Substitutions in a nanobody against a DUF503 domain-containing protein

The target is a DUF503 domain-containing protein from Actinomycetota.

Target sequence: MKSLATKRAQEGTMFVGVARYDLRLPDCASLKDKRSVVRTLQSALQQKFRCAVAEVEHQDLRQRATVGVSVIADTVFHAKRMLSEVERRVEIHPGVELLHASVNVLSPEDA

Starting nanobody, numbered sequentially along the chain: QVQLVESGGGLVQPGRSLRLSCAASGYIFDRYAMAWYRQAPGKQRELVASITSRGYARYADSVKGRFTISRDNGKNTVYLQMNSLKPEDTAVYYCNVYGEDYWGQGTQVTVSS

A model of the two together, with the target as the first chain:
Amino acid sequence: MKSLATKRAQEGTMFVGVARYDLRLPDCASLKDKRSVVRTLQSALQQKFRCAVAEVEHQDLRQRATVGVSVIADTVFHAKRMLSEVERRVEIHPGVELLHASVNVLSPEDA
Amino acid sequence: QVQLVESGGGLVQPGRSLRLSCAASGYIFDRYAMAWYRQAPGKQRELVASITSRGYARYADSVKGRFTISRDNGKNTVYLQMNSLKPEDTAVYYCNVYGEDYWGQGTQVTVSS
């Protein structure tokens, strides 16, 4: 039986990385076109990073979107690294242009 | 309160190079995409290049391979290195916070024999 001290040393702290990506969609002529592009981006991010993804702002605009992402990690460093990879993937996604990214890392105790 | 100041324009011969600078004040742009546009007389303003906050660059087809956009967040400055200049590159060049209505005054670039 492992000691309580050993068990506690193996337990990690939990952090939530959150990001907002402000996007321009220059080739979308309709809300239907936008929904298709945004849904394809969301699926690509979810599949690759297994993150939570949602459109959180500009839902009624044809050529703008704000996409929110959250990830869970055992350190601030890992949360930031995961979000860095997400941001890189957004930057290159066809049909979107990344205008602004905001990133924060939260602990559940801070909430 | 945002001020963008372009500099580095001038008159040059075809095949020469220029480096444009855009300094921002009253605004820290390290999390925003930045862009260079150009406008020739009687024509619409066109996107030349853009760069994300992390440094991913995109270019108009007409300048790809000749122009390089870069940024120095420590100096709050964006650059456009223009190599192998052609007469068709003649325009006023504008710095812009990409996707926003924040523009500089522009700097003239003239390429002629």

All structures and effects on binding described here are inferred by computation, and none has been measured.

1. What happens when binder tyrosine 56, in CDR2, is changed to phenylalanine? Result: The mutant is about level with the starting design by the score, so the starting design remains the parent. Both rings rest against Glu91 and Ile92 on a target helix, which suggests that the tyrosine hydroxyl adds little. A hydrogen bond from binder Ser53 to target Glu87 also disappears, with no evident net cost.

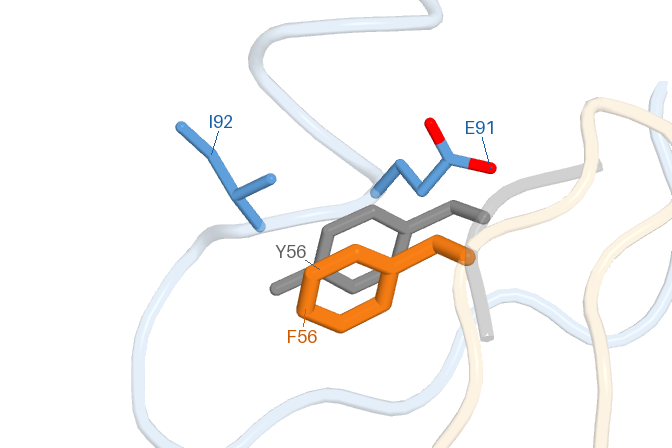
Tyrosine 56 to phenylalanine beside target Glu91 and Ile92, with the old side chain gray, the new one orange and target residues blue. These views use one predicted model apiece and draw its polar contacts as dashes; the description keeps to bonds found in a majority of the models.

2. How does the binder fare with tyrosine 98 to arginine, in CDR3? Result: The substitution is predicted to destabilize the complex greatly. The parent's Tyr98 hydrogen-bonds to target Arg24 and Glu97 and lies against Glu97 and Leu99. The mutant has no reliably modelled binding position. Losing the ring and bringing a positive charge near Arg24 are both plausible causes.

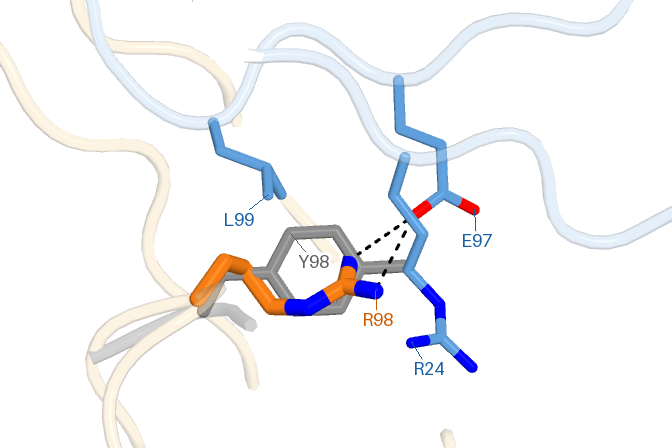
Tyrosine 98 to arginine, with target Arg24, Glu97 and Leu99.

3. What follows from changing binder tyrosine 32, in CDR1, to lysine? Result: This mutant is far inferior by the score. Tyr32 sits against His100 on a target strand, whereas the lysine mutant cannot be placed with confidence. A flexible, charged chain may be a poor replacement for a flat ring next to histidine.

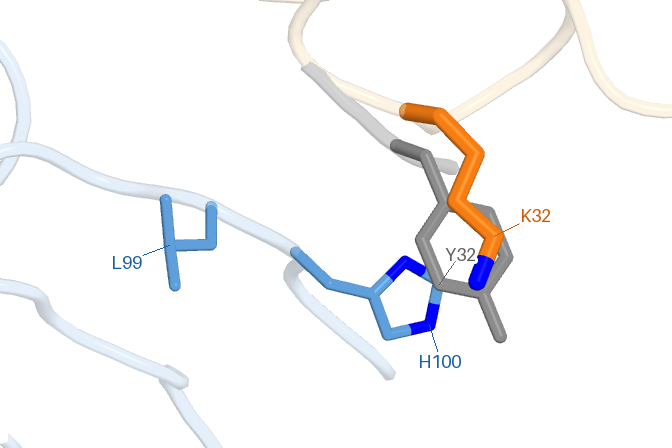
Tyrosine 32 to lysine, with target Leu99 and His100.

4. What about tyrosine 32 to leucine at the same binder position? Result: A large destabilization is predicted, and the binding geometry is again uncertain. Leucine is uncharged and hydrophobic, so lysine's charge cannot explain both outcomes. The contact with target His100 probably depends on tyrosine's size or aromatic face.

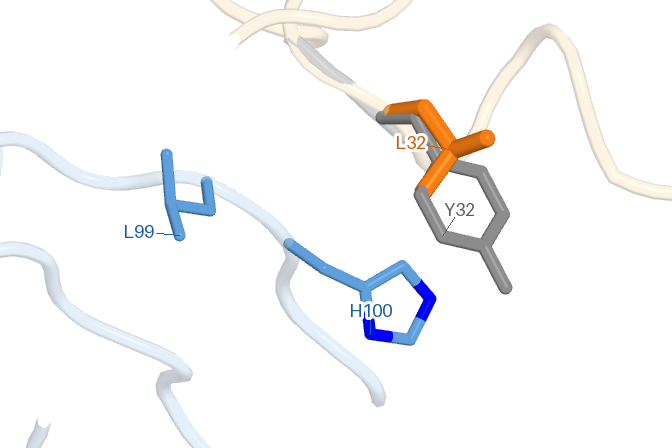
Tyrosine 32 to leucine, overlaid on the parent's pose, with target Leu99 and His100.

5. What is the effect of arginine 58 to tryptophan in the binder's CDR2? Result: By the score, the mutant is much inferior to the parent. Arg58 hydrogen-bonds to the target backbone at Glu91 and Val96 and leans on Glu97. No dependable arrangement emerges with tryptophan, whose rigid ring presumably cannot reproduce the hydrogen bonding of arginine's tip.

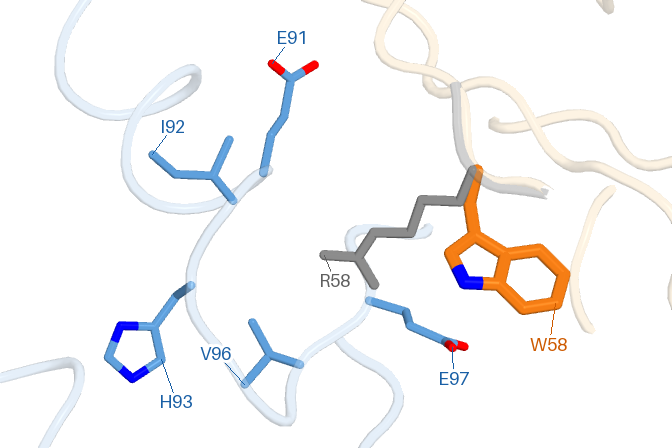
Arginine 58 to tryptophan, overlaid on the parent's pose, with target Glu91, Ile92, His93, Val96 and Glu97.

6. How does changing binder arginine 58 to asparagine compare? Result: This too is predicted to destabilize the complex severely. The mutant's contacts cannot be assigned. Asparagine can donate hydrogen bonds but is much shorter than arginine, so it may fail to reach the backbone of target Glu91 and Val96.

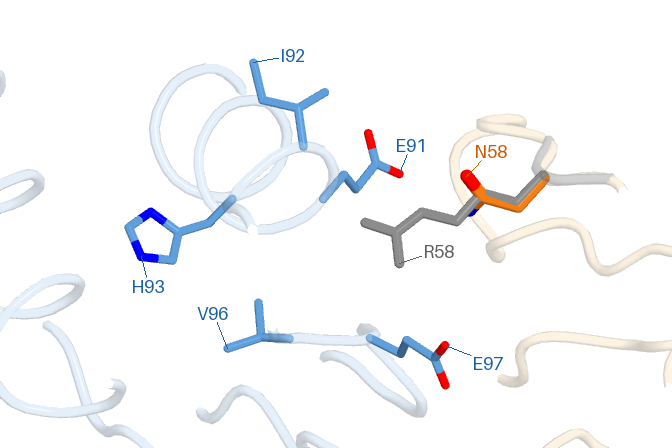
Arginine 58 to asparagine, overlaid on the parent's pose, with target Glu91, Ile92, His93, Val96 and Glu97.

7. What does tyrosine 56 to valine do to the binder? Result: The mutant is far inferior by the score. The parent's ring covers target Glu91 and Ile92, while the valine mutant has no trustworthy placement. Since phenylalanine is tolerated, a small branched side chain probably offers too little reach and surface.

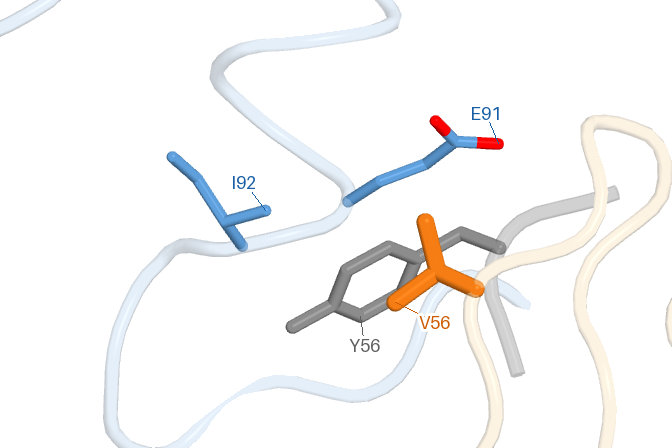
Tyrosine 56 to valine, with target Glu91 and Ile92.

8. And if the binder substitution is tyrosine 56 to proline? Result: The complex is predicted to be strongly destabilized, and its geometry is unresolved. Proline removes the aromatic surface that meets target Glu91 and Ile92. It also restricts the backbone, although the valine mutant suggests that shortening the side chain could be explanation enough.

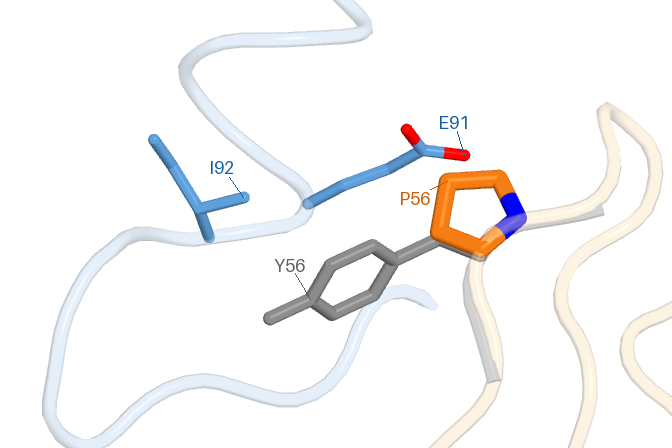
Tyrosine 56 to proline, overlaid on the parent's pose, with target Glu91 and Ile92.

9. What comes of arginine 31 to glutamine in the binder's CDR1? Result: The substitution is predicted to stabilize the complex, and this mutant becomes the parent. Arg31 forms a salt bridge with target Glu87 and a side-chain hydrogen bond to the backbone of Ala101. Gln31 gives these up, keeps the backbone-to-backbone bond with Ala101, hydrogen-bonds to His100 and fits against Ala101 and Ser102. A closer fit to this target strand appears to outweigh the lost charge pair.

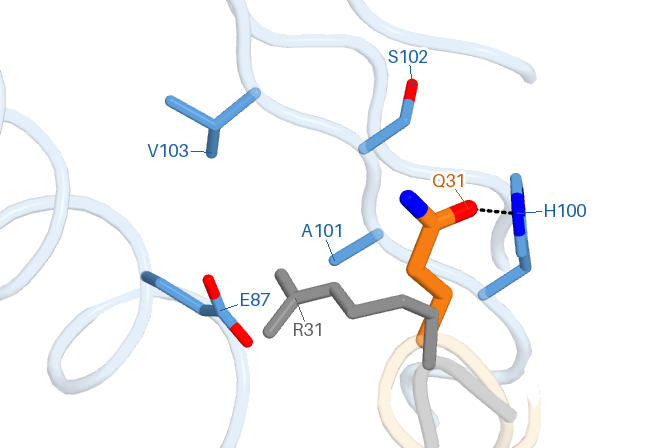
Arginine 31 to glutamine, with target Glu87, His100, Ala101, Ser102 and Val103.

10. How does the new parent respond to tyrosine 98 to leucine? Result: The mutant is inferior by the score. Leu98 still touches target Leu99 but loses the packing on Glu97 and the hydrogen bonds to Arg24 and Glu97. A salt bridge that this parent makes between binder Arg58 and target Glu97 also goes. Hydrophobic contact seems to supply only part of what tyrosine offers.

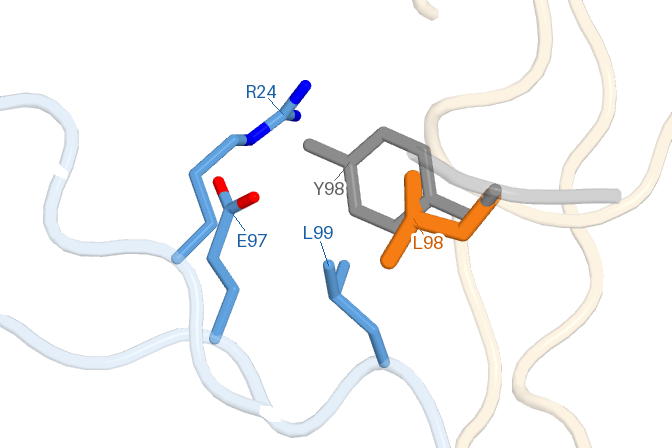
Tyrosine 98 to leucine, with target Arg24, Glu97 and Leu99.

11. What happens with glutamate 100 to arginine in the binder's CDR3? Result: This mutant is superior by the score and becomes the parent, carrying Gln31 and Arg100. Glu100 has no consistent contact with the target, whereas Arg100 forms a salt bridge with Asp22 on a target strand. It also approaches the positively charged target Arg64, but the new attraction apparently exceeds any repulsion.

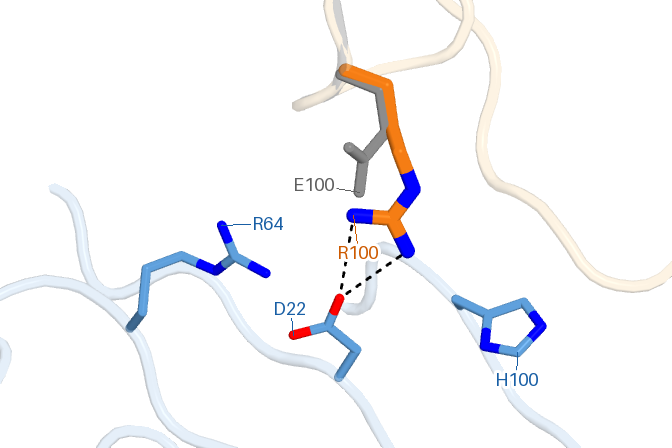
Glutamate 100 to arginine, with target Asp22, Arg64 and His100.

12. What is the effect of arginine 54 to glutamate in the binder's CDR2? Result: It is predicted to destabilize the complex greatly. In this parent, Arg54 hydrogen-bonds to target Ser84, forms a salt bridge with Glu87 and lies against both. The mutant cannot be positioned reliably. A likely reason is that glutamate brings negative charge to a helix face already bearing Glu87 and Glu91.

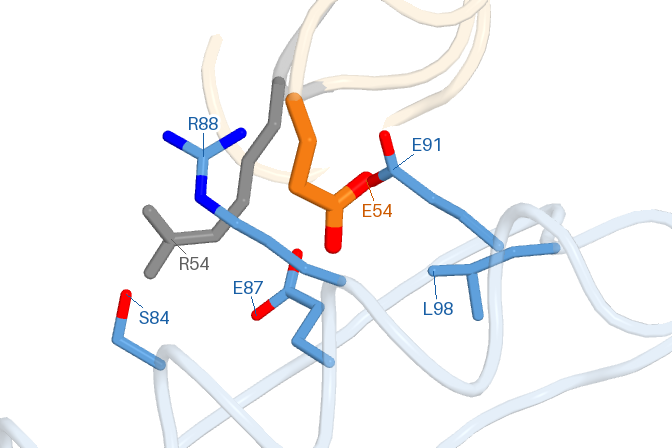
Arginine 54 to glutamate, overlaid on the parent's pose, with target Ser84, Glu87, Arg88, Glu91 and Leu98.

13. How does the binder fare with arginine 54 to isoleucine? Result: It is far inferior by the score, with no convincing bound arrangement. Isoleucine's side chain can make neither the hydrogen bond to target Ser84 nor the salt bridge to Glu87. Together with the glutamate mutant, this suggests that arginine's own interactions matter, beyond simply avoiding a negative charge.

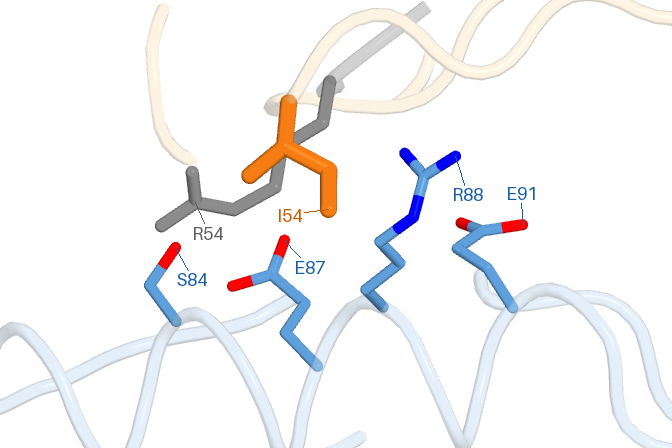
Arginine 54 to isoleucine, with target Ser84, Glu87, Arg88 and Glu91.

14. What follows from changing binder tyrosine 98 to asparagine? Result: The prediction is a large destabilization of the complex. Asn98 keeps a hydrogen bond to target Arg24 but loses the bond to Glu97 and the packing against Glu97 and Leu99. Leucine, which retains the Leu99 contact, costs less against its own parent, so nonpolar surface seems especially important here. Tyrosine supplies that surface along with a polar tip.

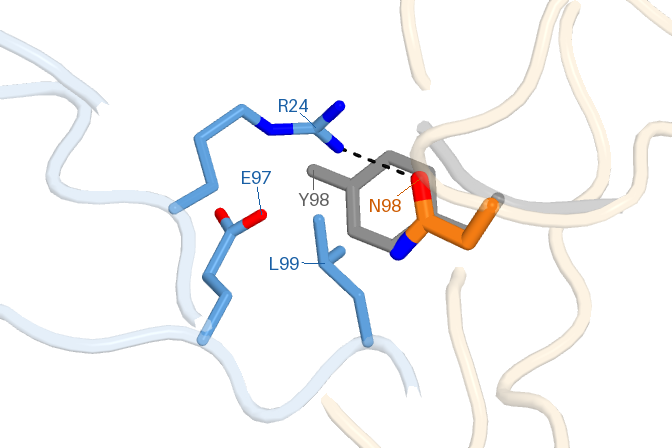
Tyrosine 98 to asparagine, with target Arg24, Glu97 and Leu99.

15. What does glycine 99 to alanine do in the binder's CDR3? Result: The mutant is much inferior by the score. Gly99 only grazes target Leu99, and the alanine mutant yields no reliable model of the complex, so contacts do not explain the loss. The loop may need a backbone shape that favors glycine, or may lack room for a methyl group.

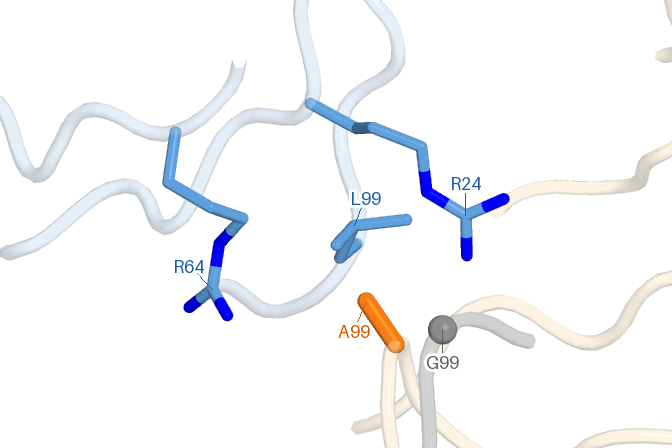
Glycine 99 to alanine, with target Arg24, Arg64 and Leu99.

16. What comes of changing binder tyrosine 56 to lysine? Result: The substitution is predicted to destabilize the complex. Lys56 stays against target Glu91, without forming a salt bridge, and loses Ile92. Binder Arg54 gains contact with Glu91, evidently too little to compensate. Lysine's long chain may replace part of the ring's surface, which would explain why it costs less than valine or proline.

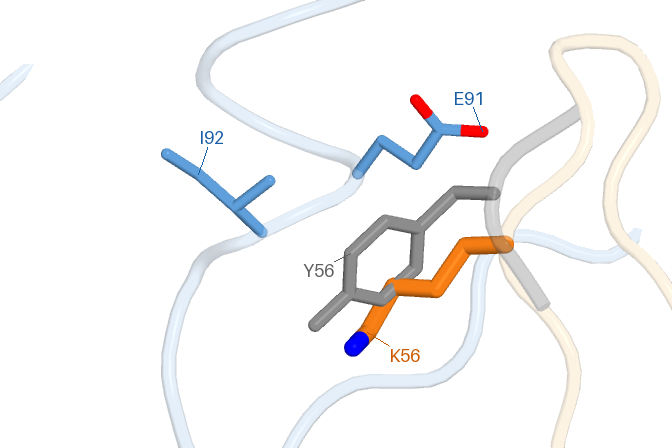
Tyrosine 56 to lysine, with target Glu91 and Ile92.

17. How does the binder respond to serine 53 to aspartate, in CDR2? Result: By the score, the mutant is far inferior. The parent's Ser53 hydrogen-bonds to target Glu87, while the position of the mutant on the target is uncertain. A charged aspartate side chain cannot donate that bond and would probably repel the glutamate.

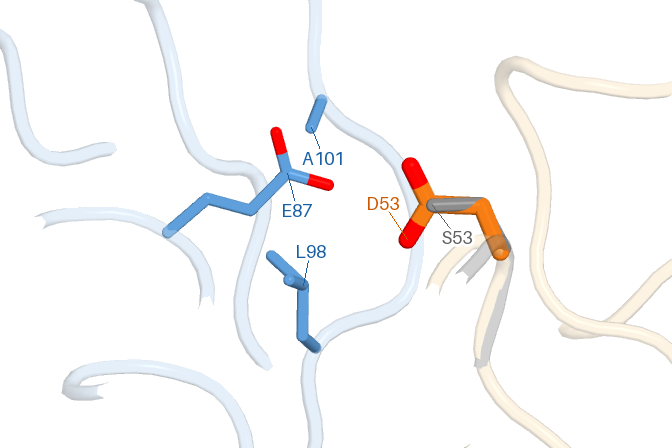
Serine 53 to aspartate, overlaid on the parent's pose, with target Glu87, Leu98 and Ala101.

18. What about serine 53 to proline at the same binder position? Result: The substitution is predicted to stabilize the complex and is carried forward. Pro53 gives up the hydrogen bond to target Glu87 and settles against Leu98. Nonpolar contact appears more useful here than that bond, and proline, unlike aspartate, brings no negative charge near Glu87. It may also stiffen the loop in a suitable shape.

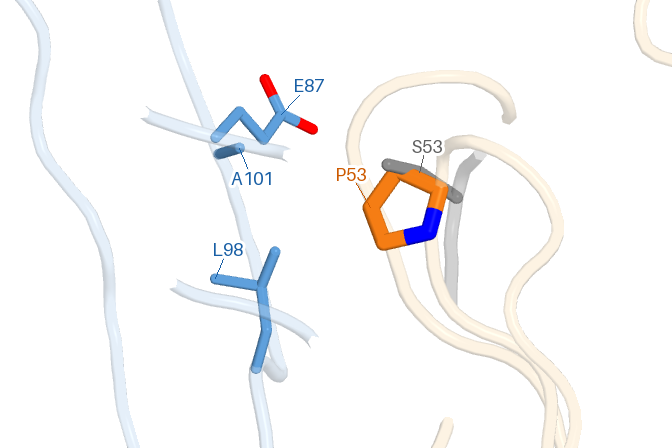
Serine 53 to proline, with target Glu87, Leu98 and Ala101.

The best design overall combines arginine 31 to glutamine, serine 53 to proline and glutamate 100 to arginine. It is far superior to the starting nanobody by the score, and its interface is predicted with confidence.

Final sequence: QVQLVESGGGLVQPGRSLRLSCAASGYIFDQYAMAWYRQAPGKQRELVASITPRGYARYADSVKGRFTISRDNGKNTVYLQMNSLKPEDTAVYYCNVYGRDYWGQGTQVTVSS

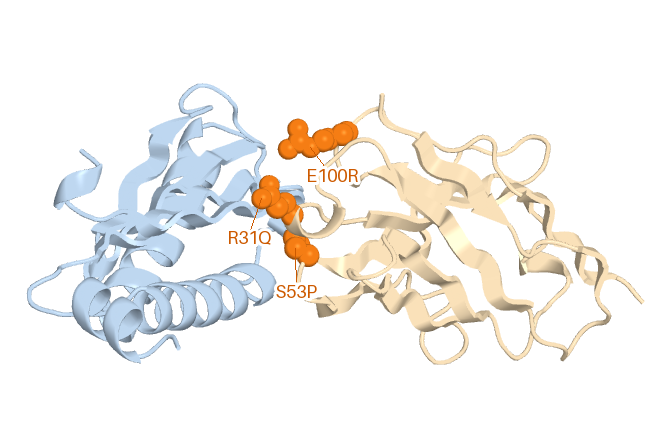
The whole final complex, with the target pale blue, the binder pale orange and the side chains that differ from the start as orange spheres.

Along the target strand from Glu97 to Ser102, the predictions favor backbone pairing supported by close side-chain fit. Binder Gln31 and Ala33 make backbone hydrogen bonds with target Ala101 and Leu99, respectively. Glutamine is preferred to arginine at binder position 31, and tyrosine at 32 provides a ring against target His100. Binder Tyr98 combines packing on target Leu99 with hydrogen bonds to Arg24 and Glu97. Beside it, the predictions favor glycine at 99 and arginine at 100, which reaches target Asp22.

Around the target helix, they favor binder Arg54 against Ser84 and Glu87, an aromatic ring at binder position 56 over Glu91 and Ile92, and the long binder Arg58 reaching the backbone of Glu91 and Val96. Proline at binder position 53 adds nonpolar contact with nearby target Leu98. Binder Thr52 hydrogen-bonds to target Glu91, although no mutant tests it or Ala33.

The predictions disfavor negative charge at binder positions 53 and 54, nonaromatic replacements at 32, 56 and 98, the loss of arginine at 54 or 58, and even an added methyl group at 99.